# Redesigning a nanobody against a Maribellus cyclase

Our target was a cyclase from Maribellus, possibly one domain of it: MIASFVKHKVDNFEAWKKVYEEFSKVRKEKGVIGASVLQEISDPETVIVVHEFDNLDVASRFFESEELKNAMKNAGVQGQPEIWIGNVKERTPF

The starting binder was this nanobody: QVQLQESGGGLVQAGGSLRLSCAASGRTLSVLAYGWFRQAPGKEREFVAAILVFFGETYDADSVKGRFAISRDNAKNTVYLQMNSLKPEDTAVYYCAAALIARLLSGPEEYAYWGQGTQVTVSS

Backbone model:
């Protein structure tokens, strides 16, 4: 299982969040199997999105999709996002 | 492990055009960004352009904006640098690089893999 972490600045968090929620069905269709949205504690217009995927191939296709590109354009994302991706080695639901 | 091989360099007159290619092989699914850097004799390596695999978004250095364009052919795992309106100050060795994270794409330290370079010489 793969997790991606995408940090980006947005014009407005609530506007971004609305577009993100409208994209929910497409995320599921593109193979996102888990999601978390974080707002940076010190900057309300900085968002960290965590997505989980079955494997790296699914994650790569999601990142390259035209649907994602269009959603990000509509959501008011600014500048270059920061991106990390890794293997999920442990999850503890507690 | 990612391997990168540049091609397409050469000698060109000022005002001319060249297209550089960078063939990527190996574990390319882990790559999040590709970049082009250049190094002129006696100078530090300089950022030219980068492309994110995420969205296919591109970023250009101010010195080449409007003249150079980075692009990627996903099917061929090949990154290109189209260089137009070339100037003598564009003379350098051009390096392709690959990043496993996407943070500061203008910073060479962010790139884990590098090609051997291809020479571009622009004569006046």
């Amino acid at each position: 299982m793969i997790a991606s972490f995408v940090k980006h600045k947005v014009d407005n968090f609530e506007a971004w969040k609305k577009v993100y929620e409208e994209f929910s069905k497409v995320r599921k269709e593109k193979g996102v199997i888990g999601a978390s949205v974080l707002q940076e504690i010190s900057d309300p217009e900085t968002v960290i999105v965590v997505h989980e995927f079955d494997n790296l191939d699914v994650a790569s296709r999601f990142f390259e999709s035209e649907e994602l590109k269009n959603a990000m354009k509509n959501a008011g994302v600014q500048g270059q996002p920061e991106i990390w991706i890794g293997n999920v080695k442990e999850r503890t639901p507690f | 492990q990612v391997q990168l091989q540049e091609s397409g360099g050469g000698l060109v007159q000022a005002g001319g055009s060249l297209r550089l290619s960078c063939a990527a092989s190996g574990r390319t699914l882990s790559v999040l960004a590709y970049g082009w850097f250049r190094q002129a004799p006696g100078k530090e390596r300089e950022f030219v352009a980068a492309i994110l695999v995420f969205f296919g978004e591109t970023y250009d250095a101010d010195s080449v904006k409007g003249r150079f364009a980075i692009s990627r052919d996903n099917a061929k795992n090949t990154v290109y640098l189209q260089m137009n309106s070339l100037k003598p100050e564009d003379t350098a060795v051009y390096y392709c690089a690959a990043a496993l994270i996407a943070r500061l794409l203008s910073g060479p330290e962010e790139y884990a893999y590098w090609g051997q370079g291809t020479q571009v010489t622009v004569s006046s």

The target's site combined a helical side, including L56, F63, E64, L68 and M72, with strands carrying V6, H8 and E82 to I85, and a loop through Q80 and P81. All three nanobody CDR loops reached it, while framework residues R72 and N74 engaged the target's E64. Numbering is sequential along each chain, with no antibody scheme.

Every structure and outcome here came from computer prediction, and none was measured in an assay.

## Trial 1: Y59->R

We began in CDR2, where Y59 rested against the target's Q80. With Y59->R, the running best was predicted to be the better binder. The variant had no reliable placement on the target; perhaps a flexible, charged chain replaced the ring poorly.

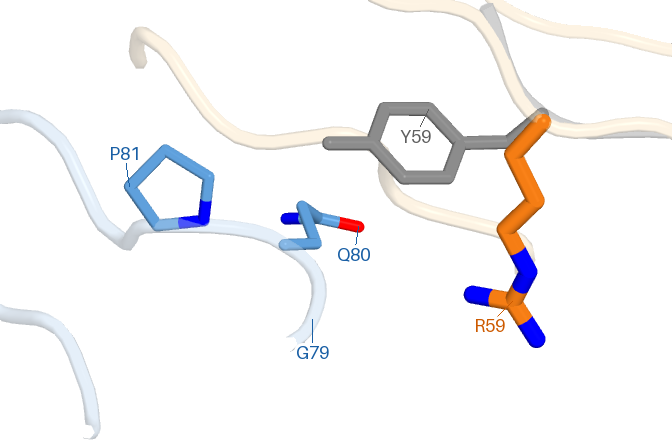
Y59->R, overlaid on the earlier pose, near target G79, Q80 and P81, with the old side chain gray, the new orange and the target blue. Only one of the repeated predictions is pictured each time, with dashes for its possible hydrogen bonds; the text counts only contacts that most of the models share.

## Trial 2: L105->I

L105, in CDR3, also leaned on the target's Q80. When it became isoleucine, predicted binding weakened. No convincing pose emerged, suggesting that shape mattered here, since the two residues are similarly hydrophobic.

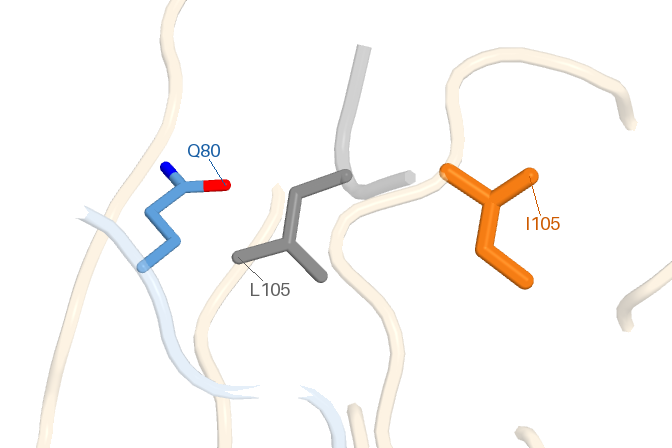
L105->I beside target Q80.

## Trial 3: I101->L

I101, in CDR3, only grazed the target's I83 and W84. Leucine here made a likely poorer binder than the running best. Its placement was uncertain, and such faint original contacts do not explain why.

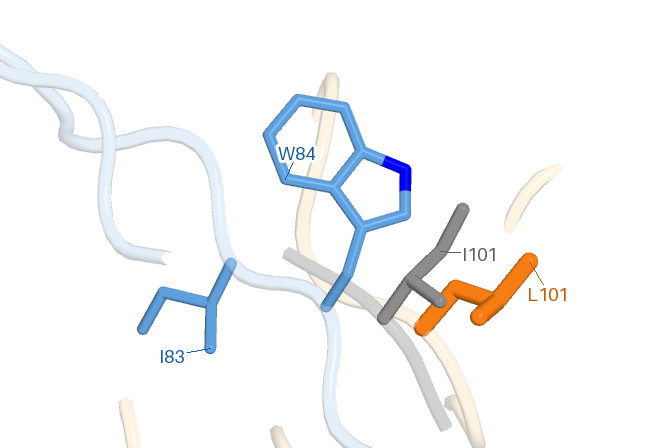
I101->L beside target I83 and W84.

## Trial 4: V53->D + F55->L

In CDR2, V53 lay against the target's E64, while F55 packed on L68, K69 and M72 and shared a backbone hydrogen bond with F63. With both changed, the running best remained the better predicted binder. The complex was not reliably modelled. Aspartate might repel E64, and leucine offers less surface, but the effects could not be separated.

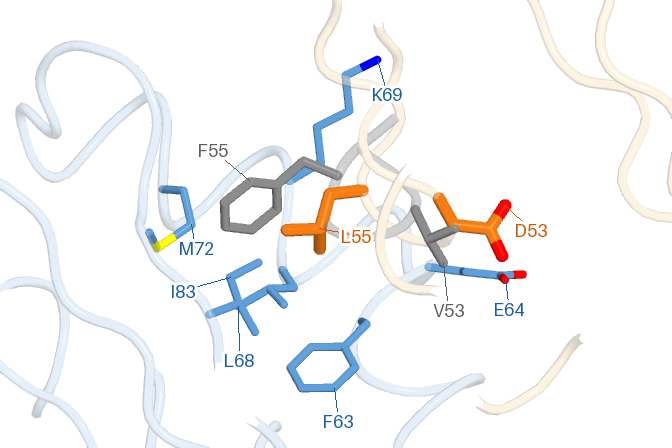
V53->D + F55->L, overlaid on the earlier pose, with target F63, E64, L68, K69 and M72.

## Trial 5: V53->W

Next came V53 alone, still against the target's E64. When tryptophan went in, binding was expected to weaken. No trustworthy pose was found, plausibly because the large ring crowded the helix.

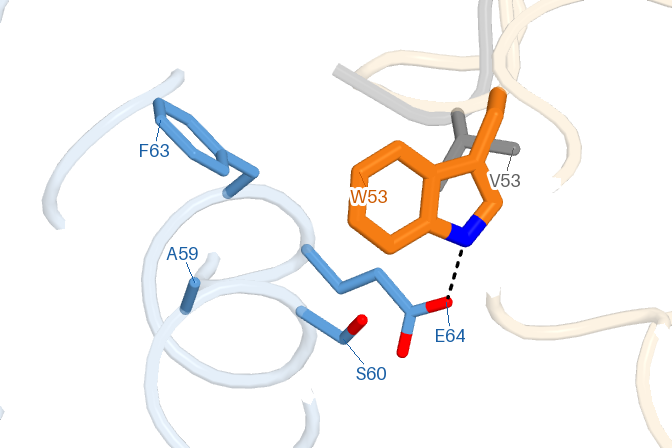
V53->W near target S60, F63 and E64.

## Trial 6: L52->S

L52, in CDR2, packed against the target's P81. Serine gave a likely poorer binder, with no settled pose. It probably surrendered that packing while being too short to offer anything in exchange.

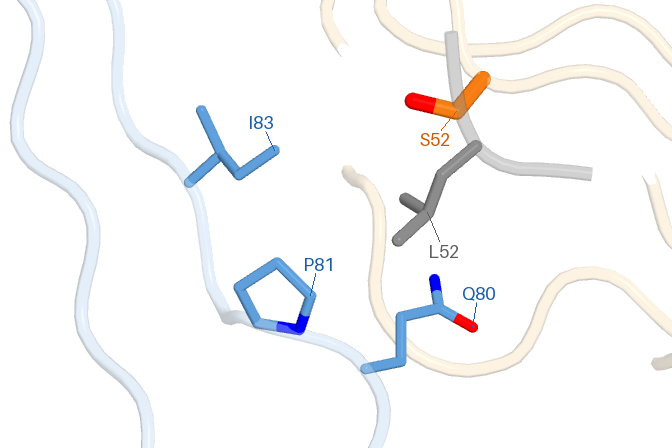
L52->S near target Q80, P81 and I83.

## Trial 7: L29->I + A102->I

L29, in CDR1, covered the target's L56 and D57. A102, in CDR3, touched the target's I83 and hydrogen-bonded to it backbone to backbone. Against this pair, the running best was predicted to bind better. The pose was uncertain; branching beside that backbone bond may have been awkward, though either change could have been responsible.

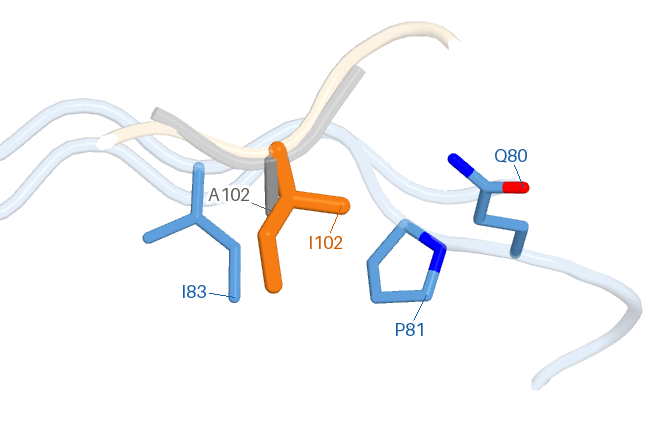
A102->I near target Q80, P81 and I83.

## Trial 8: L104->E + L105->Y

In CDR3, L104 brushed the target's Q80 and L105 packed on it. When both changed, modelled binding weakened. Without a dependable structure, we could not tell whether the added charge or the added bulk mattered more.

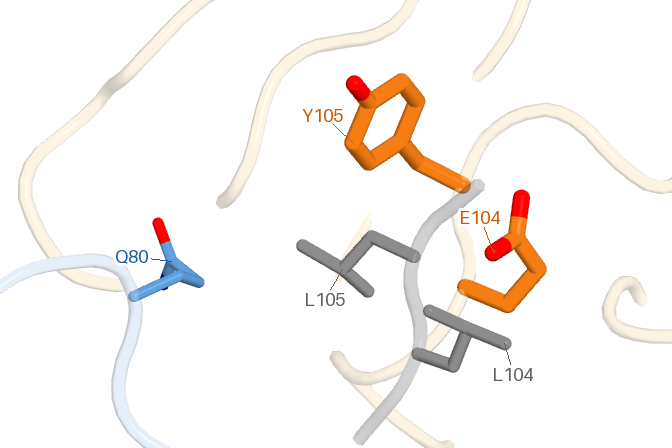
L104->E + L105->Y beside target Q80.

## Trial 9: F55->Y

Back in CDR2, F55 spanned the target's L68, K69 and M72, its backbone bonded to F63. Tyrosine made a likely better binder and became the running best. It kept the backbone bond and M72 packing, though steady contact with L68 and K69 dropped out in this model. The hydroxyl may suit a partly exposed position, but the contacts do not explain the gain.

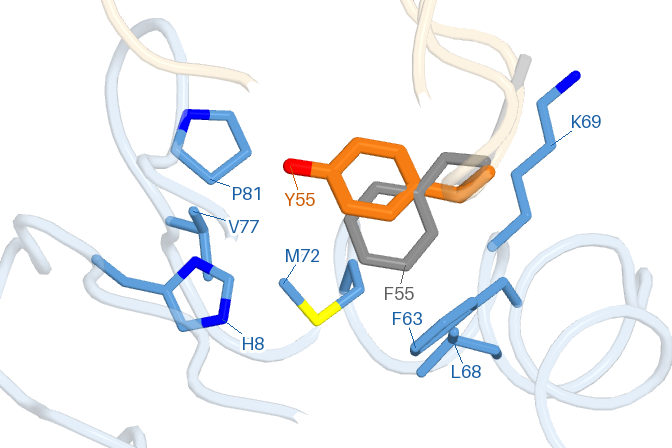
F55->Y among target F63, L68, K69, M72 and P81.

## Trial 10: F54->Y + L104->G

F54, in CDR2, sat among the target's hydrophobic V6, F63, L68 and I83, while L104 still skimmed Q80. With this pair, the running best was outperformed in the prediction, and both changes were carried forward.

Y54 kept the same neighbours. The backbones of G104 and L105 now hydrogen-bonded to the target's Q80, while the binder's R103 lost its own such bond and packed on the target's E82. Glycine's flexibility may have let CDR3 settle, although tyrosine could share the credit.

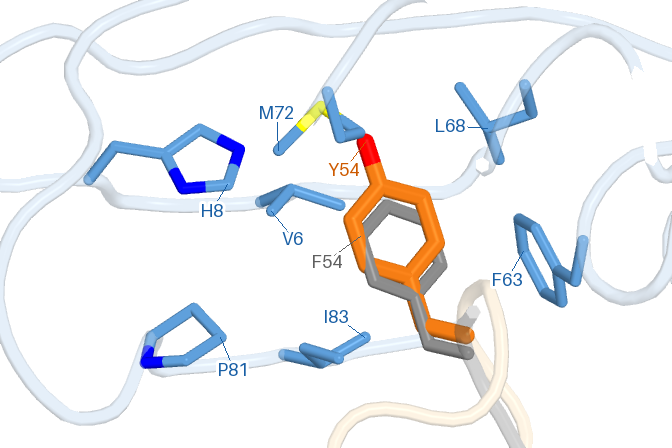
F54->Y among target V6, H8, F63, L68 and I83.

## Trial 11: V53->M + A102->L

V53 still touched the target's E64, and A102 its I83. When both grew larger, predicted binding weakened, so the pair was dropped.

L102 preserved alanine's contacts, but M53 only grazed the target's F63 and E64. The binder's Y54 gained a hydrogen bond to the target's H8, while L32, Y55 and N74 lost packing on the target's W84, L68 and E64, respectively. Extra bulk may have shifted the whole fit.

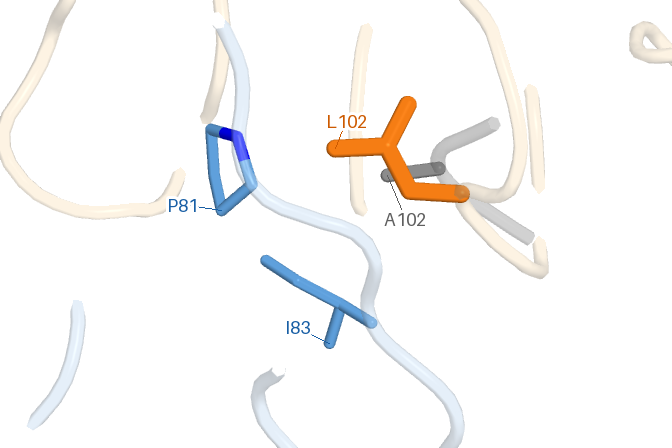
A102->L beside target P81 and I83.

## Trial 12: L52->N + E57->Y

In CDR2, L52 rested on the target's P81, and E57 had no lasting contact. Together these changes gave a likely better binder, our new running best.

N52 hydrogen-bonded to the backbone of the target's P81. Y57 lay across G79, Q80 and P81, bonding to Q80's backbone. The binder's Y54 and Y55 also reached P81, and Y54 touched H8, though V53 and A102 lost packing and L105 its hydrogen bond. An amide reaching further than serine, and a ring covering the loop, plausibly outweighed those losses; neither was tested alone.

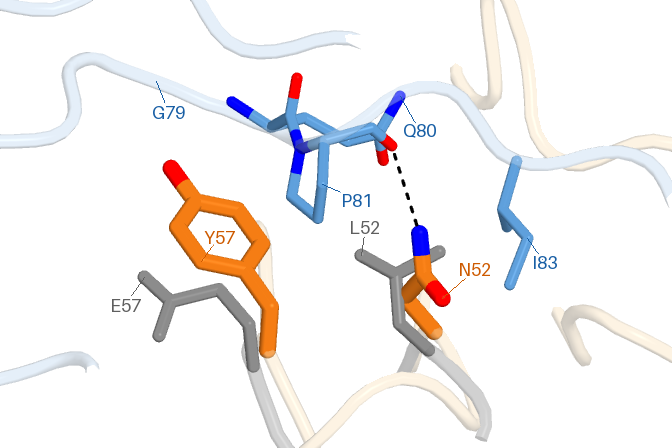
L52->N + E57->Y with target G79, Q80, P81 and I83.

## Trial 13: Y59->T + R103->K + A112->D

By now Y59 had no steady target contact, nor had A112 in CDR3. R103 packed on the target's E82 and formed a salt bridge with it. With these changes, the running best was predicted to be outperformed, and all three stayed.

T59 brushed the target's Q80, D112 made no stable contact, and K103 kept the E82 packing without the salt bridge. The binder's Y57 lost its hydrogen bond. These contacts leave the improvement unexplained.

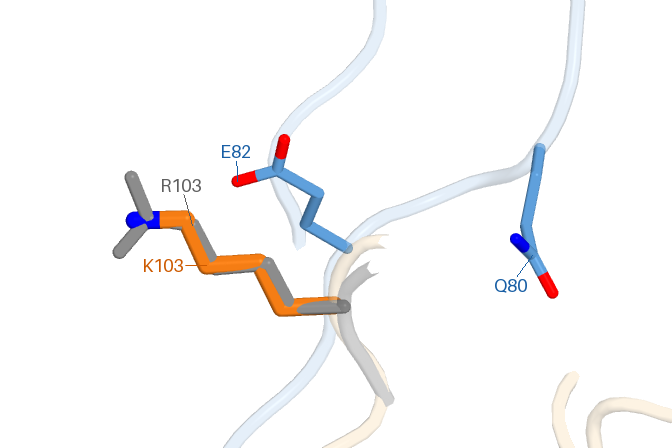
R103->K beside target Q80 and E82.

## Trial 14: K103->Y

K103 lay against the target's E82. When tyrosine replaced it, predicted binding weakened sharply. Yet Y103 packed on both E82 and W84, and the binder's A102 regained packing on I83. Positive charge near E82 probably mattered more than extra contact, even without a steady salt bridge.

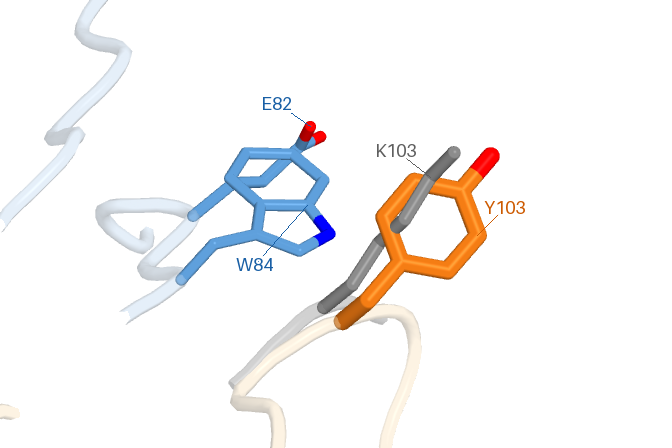
K103->Y beside target E82 and W84.

## Trial 15: Y55->M + L105->Q

Y55 now packed on the target's L68, K69, M72 and P81, and L105 on Q80. This pair made a likely far poorer binder. M55 kept the helical contacts and the backbone bond to F63 but missed P81, while Q105 scarcely met Q80. Thinner coverage of the target's loop, from either change, may have been the cost.

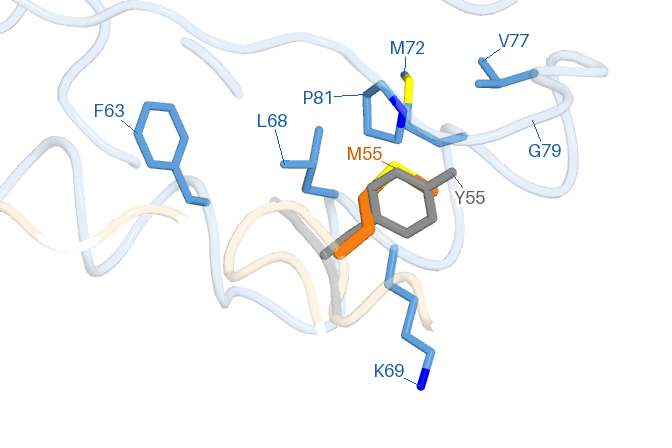
Y55->M among target F63, L68, K69, M72 and P81.

## Trial 16: L29->R + Y55->F + Y57->G

L29 covered the target's L56 and D57, Y55 bridged its helical side and P81, and Y57 covered G79 to P81. Against this trio, the running best was by far the better predicted binder.

R29 gained a salt bridge to the target's D57, and F55 kept tyrosine's contacts. G57 made a backbone hydrogen bond to Q80 but lost the ring's packing. Elsewhere some packing appeared, while the binder's N74 lost its bond to E64 and L105 left Q80. Uncovering the loop was a plausible cause, and phenylalanine had already trailed tyrosine at 55.

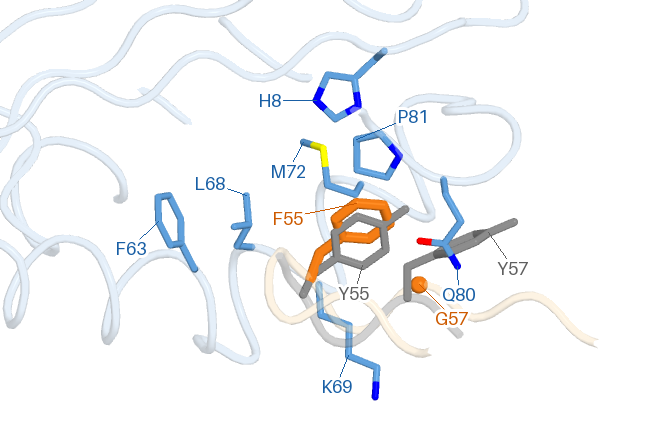
Y55->F + Y57->G with target F63, L68, M72, Q80 and P81.

## Trial 17: L32->G + N52->S + Y55->D

L32, in CDR1, lay along the target's I83, W84 and I85, N52 bonded to P81's backbone, and Y55 packed around M72. When all three shrank, modelled binding weakened greatly. No credible pose remained, probably because so much packing surface disappeared at once.

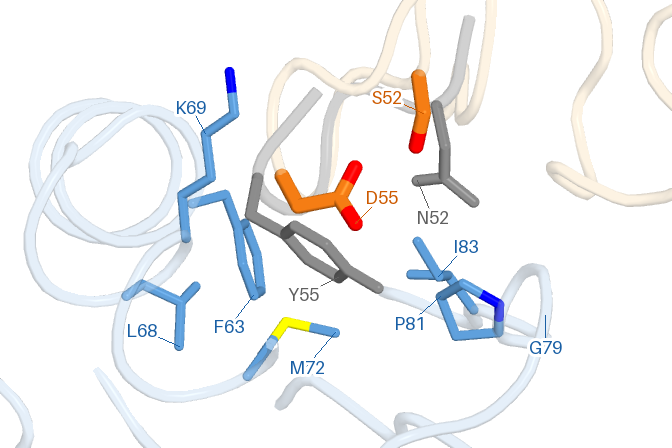
N52->S + Y55->D with target F63, L68, M72 and P81.

## Trial 18: S30->Y + Y57->W + A102->F

S30, in CDR1, just reached the target's L56, Y57 covered its loop, and A102 bonded to I83's backbone. These larger aromatics made a likely much poorer binder, with no reliable placement. Crowding was a reasonable suspect, though we could not say where.

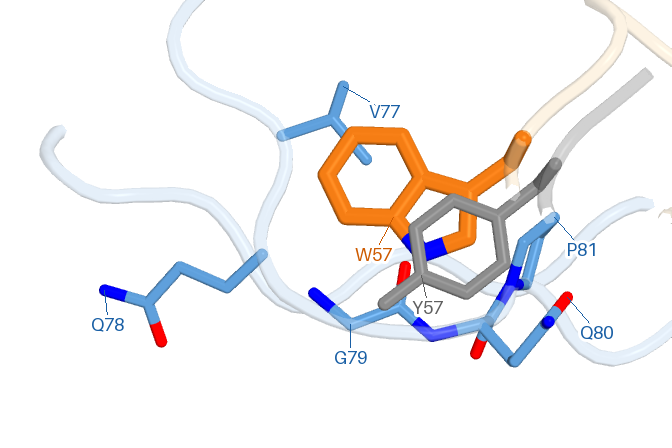
Y57->W near target G79, Q80 and P81.

## The resulting design

The overall best came from trial 13 and was predicted to bind far better than the start, with a confidently modelled interface. It carried L52->N + F54->Y + F55->Y + E57->Y + Y59->T + R103->K + L104->G + A112->D.

Its sequence was: QVQLQESGGGLVQAGGSLRLSCAASGRTLSVLAYGWFRQAPGKEREFVAAINVYYGYTTDADSVKGRFAISRDNAKNTVYLQMNSLKPEDTAVYYCAAALIAKGLSGPEEYDYWGQGTQVTVSS

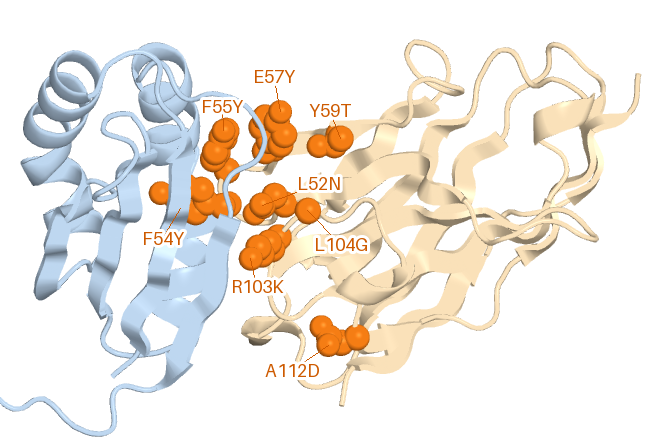
The final complex, with the target pale blue, the binder pale orange and the changed side chains as orange spheres.

## What this target wants

The predictions favored an aromatic CDR2: binder Y54 among the target's V6, F63, L68 and I83, Y55 between its helical side and P81, and Y57 over G79 to P81. Beside them, N52 bonded to the target's backbone. In CDR3, they favored small A102 against the target's I83 backbone, a positive residue at 103 near E82, and G104 and L105 at Q80. The binder's L29, L32 and I101 supplied hydrophobic packing, while its R72 and N74 held the target's E64.

The predictions disfavored bulk at binder position 53, serine at 52, tyrosine at 103, and even leucine–isoleucine swaps at 101 and 105. Enlarging 102, or removing the ring at 55 or 57, also fared badly, though only ever alongside other changes. Only F55->Y showed a predicted gain on its own, so the other retained changes are best treated as sets.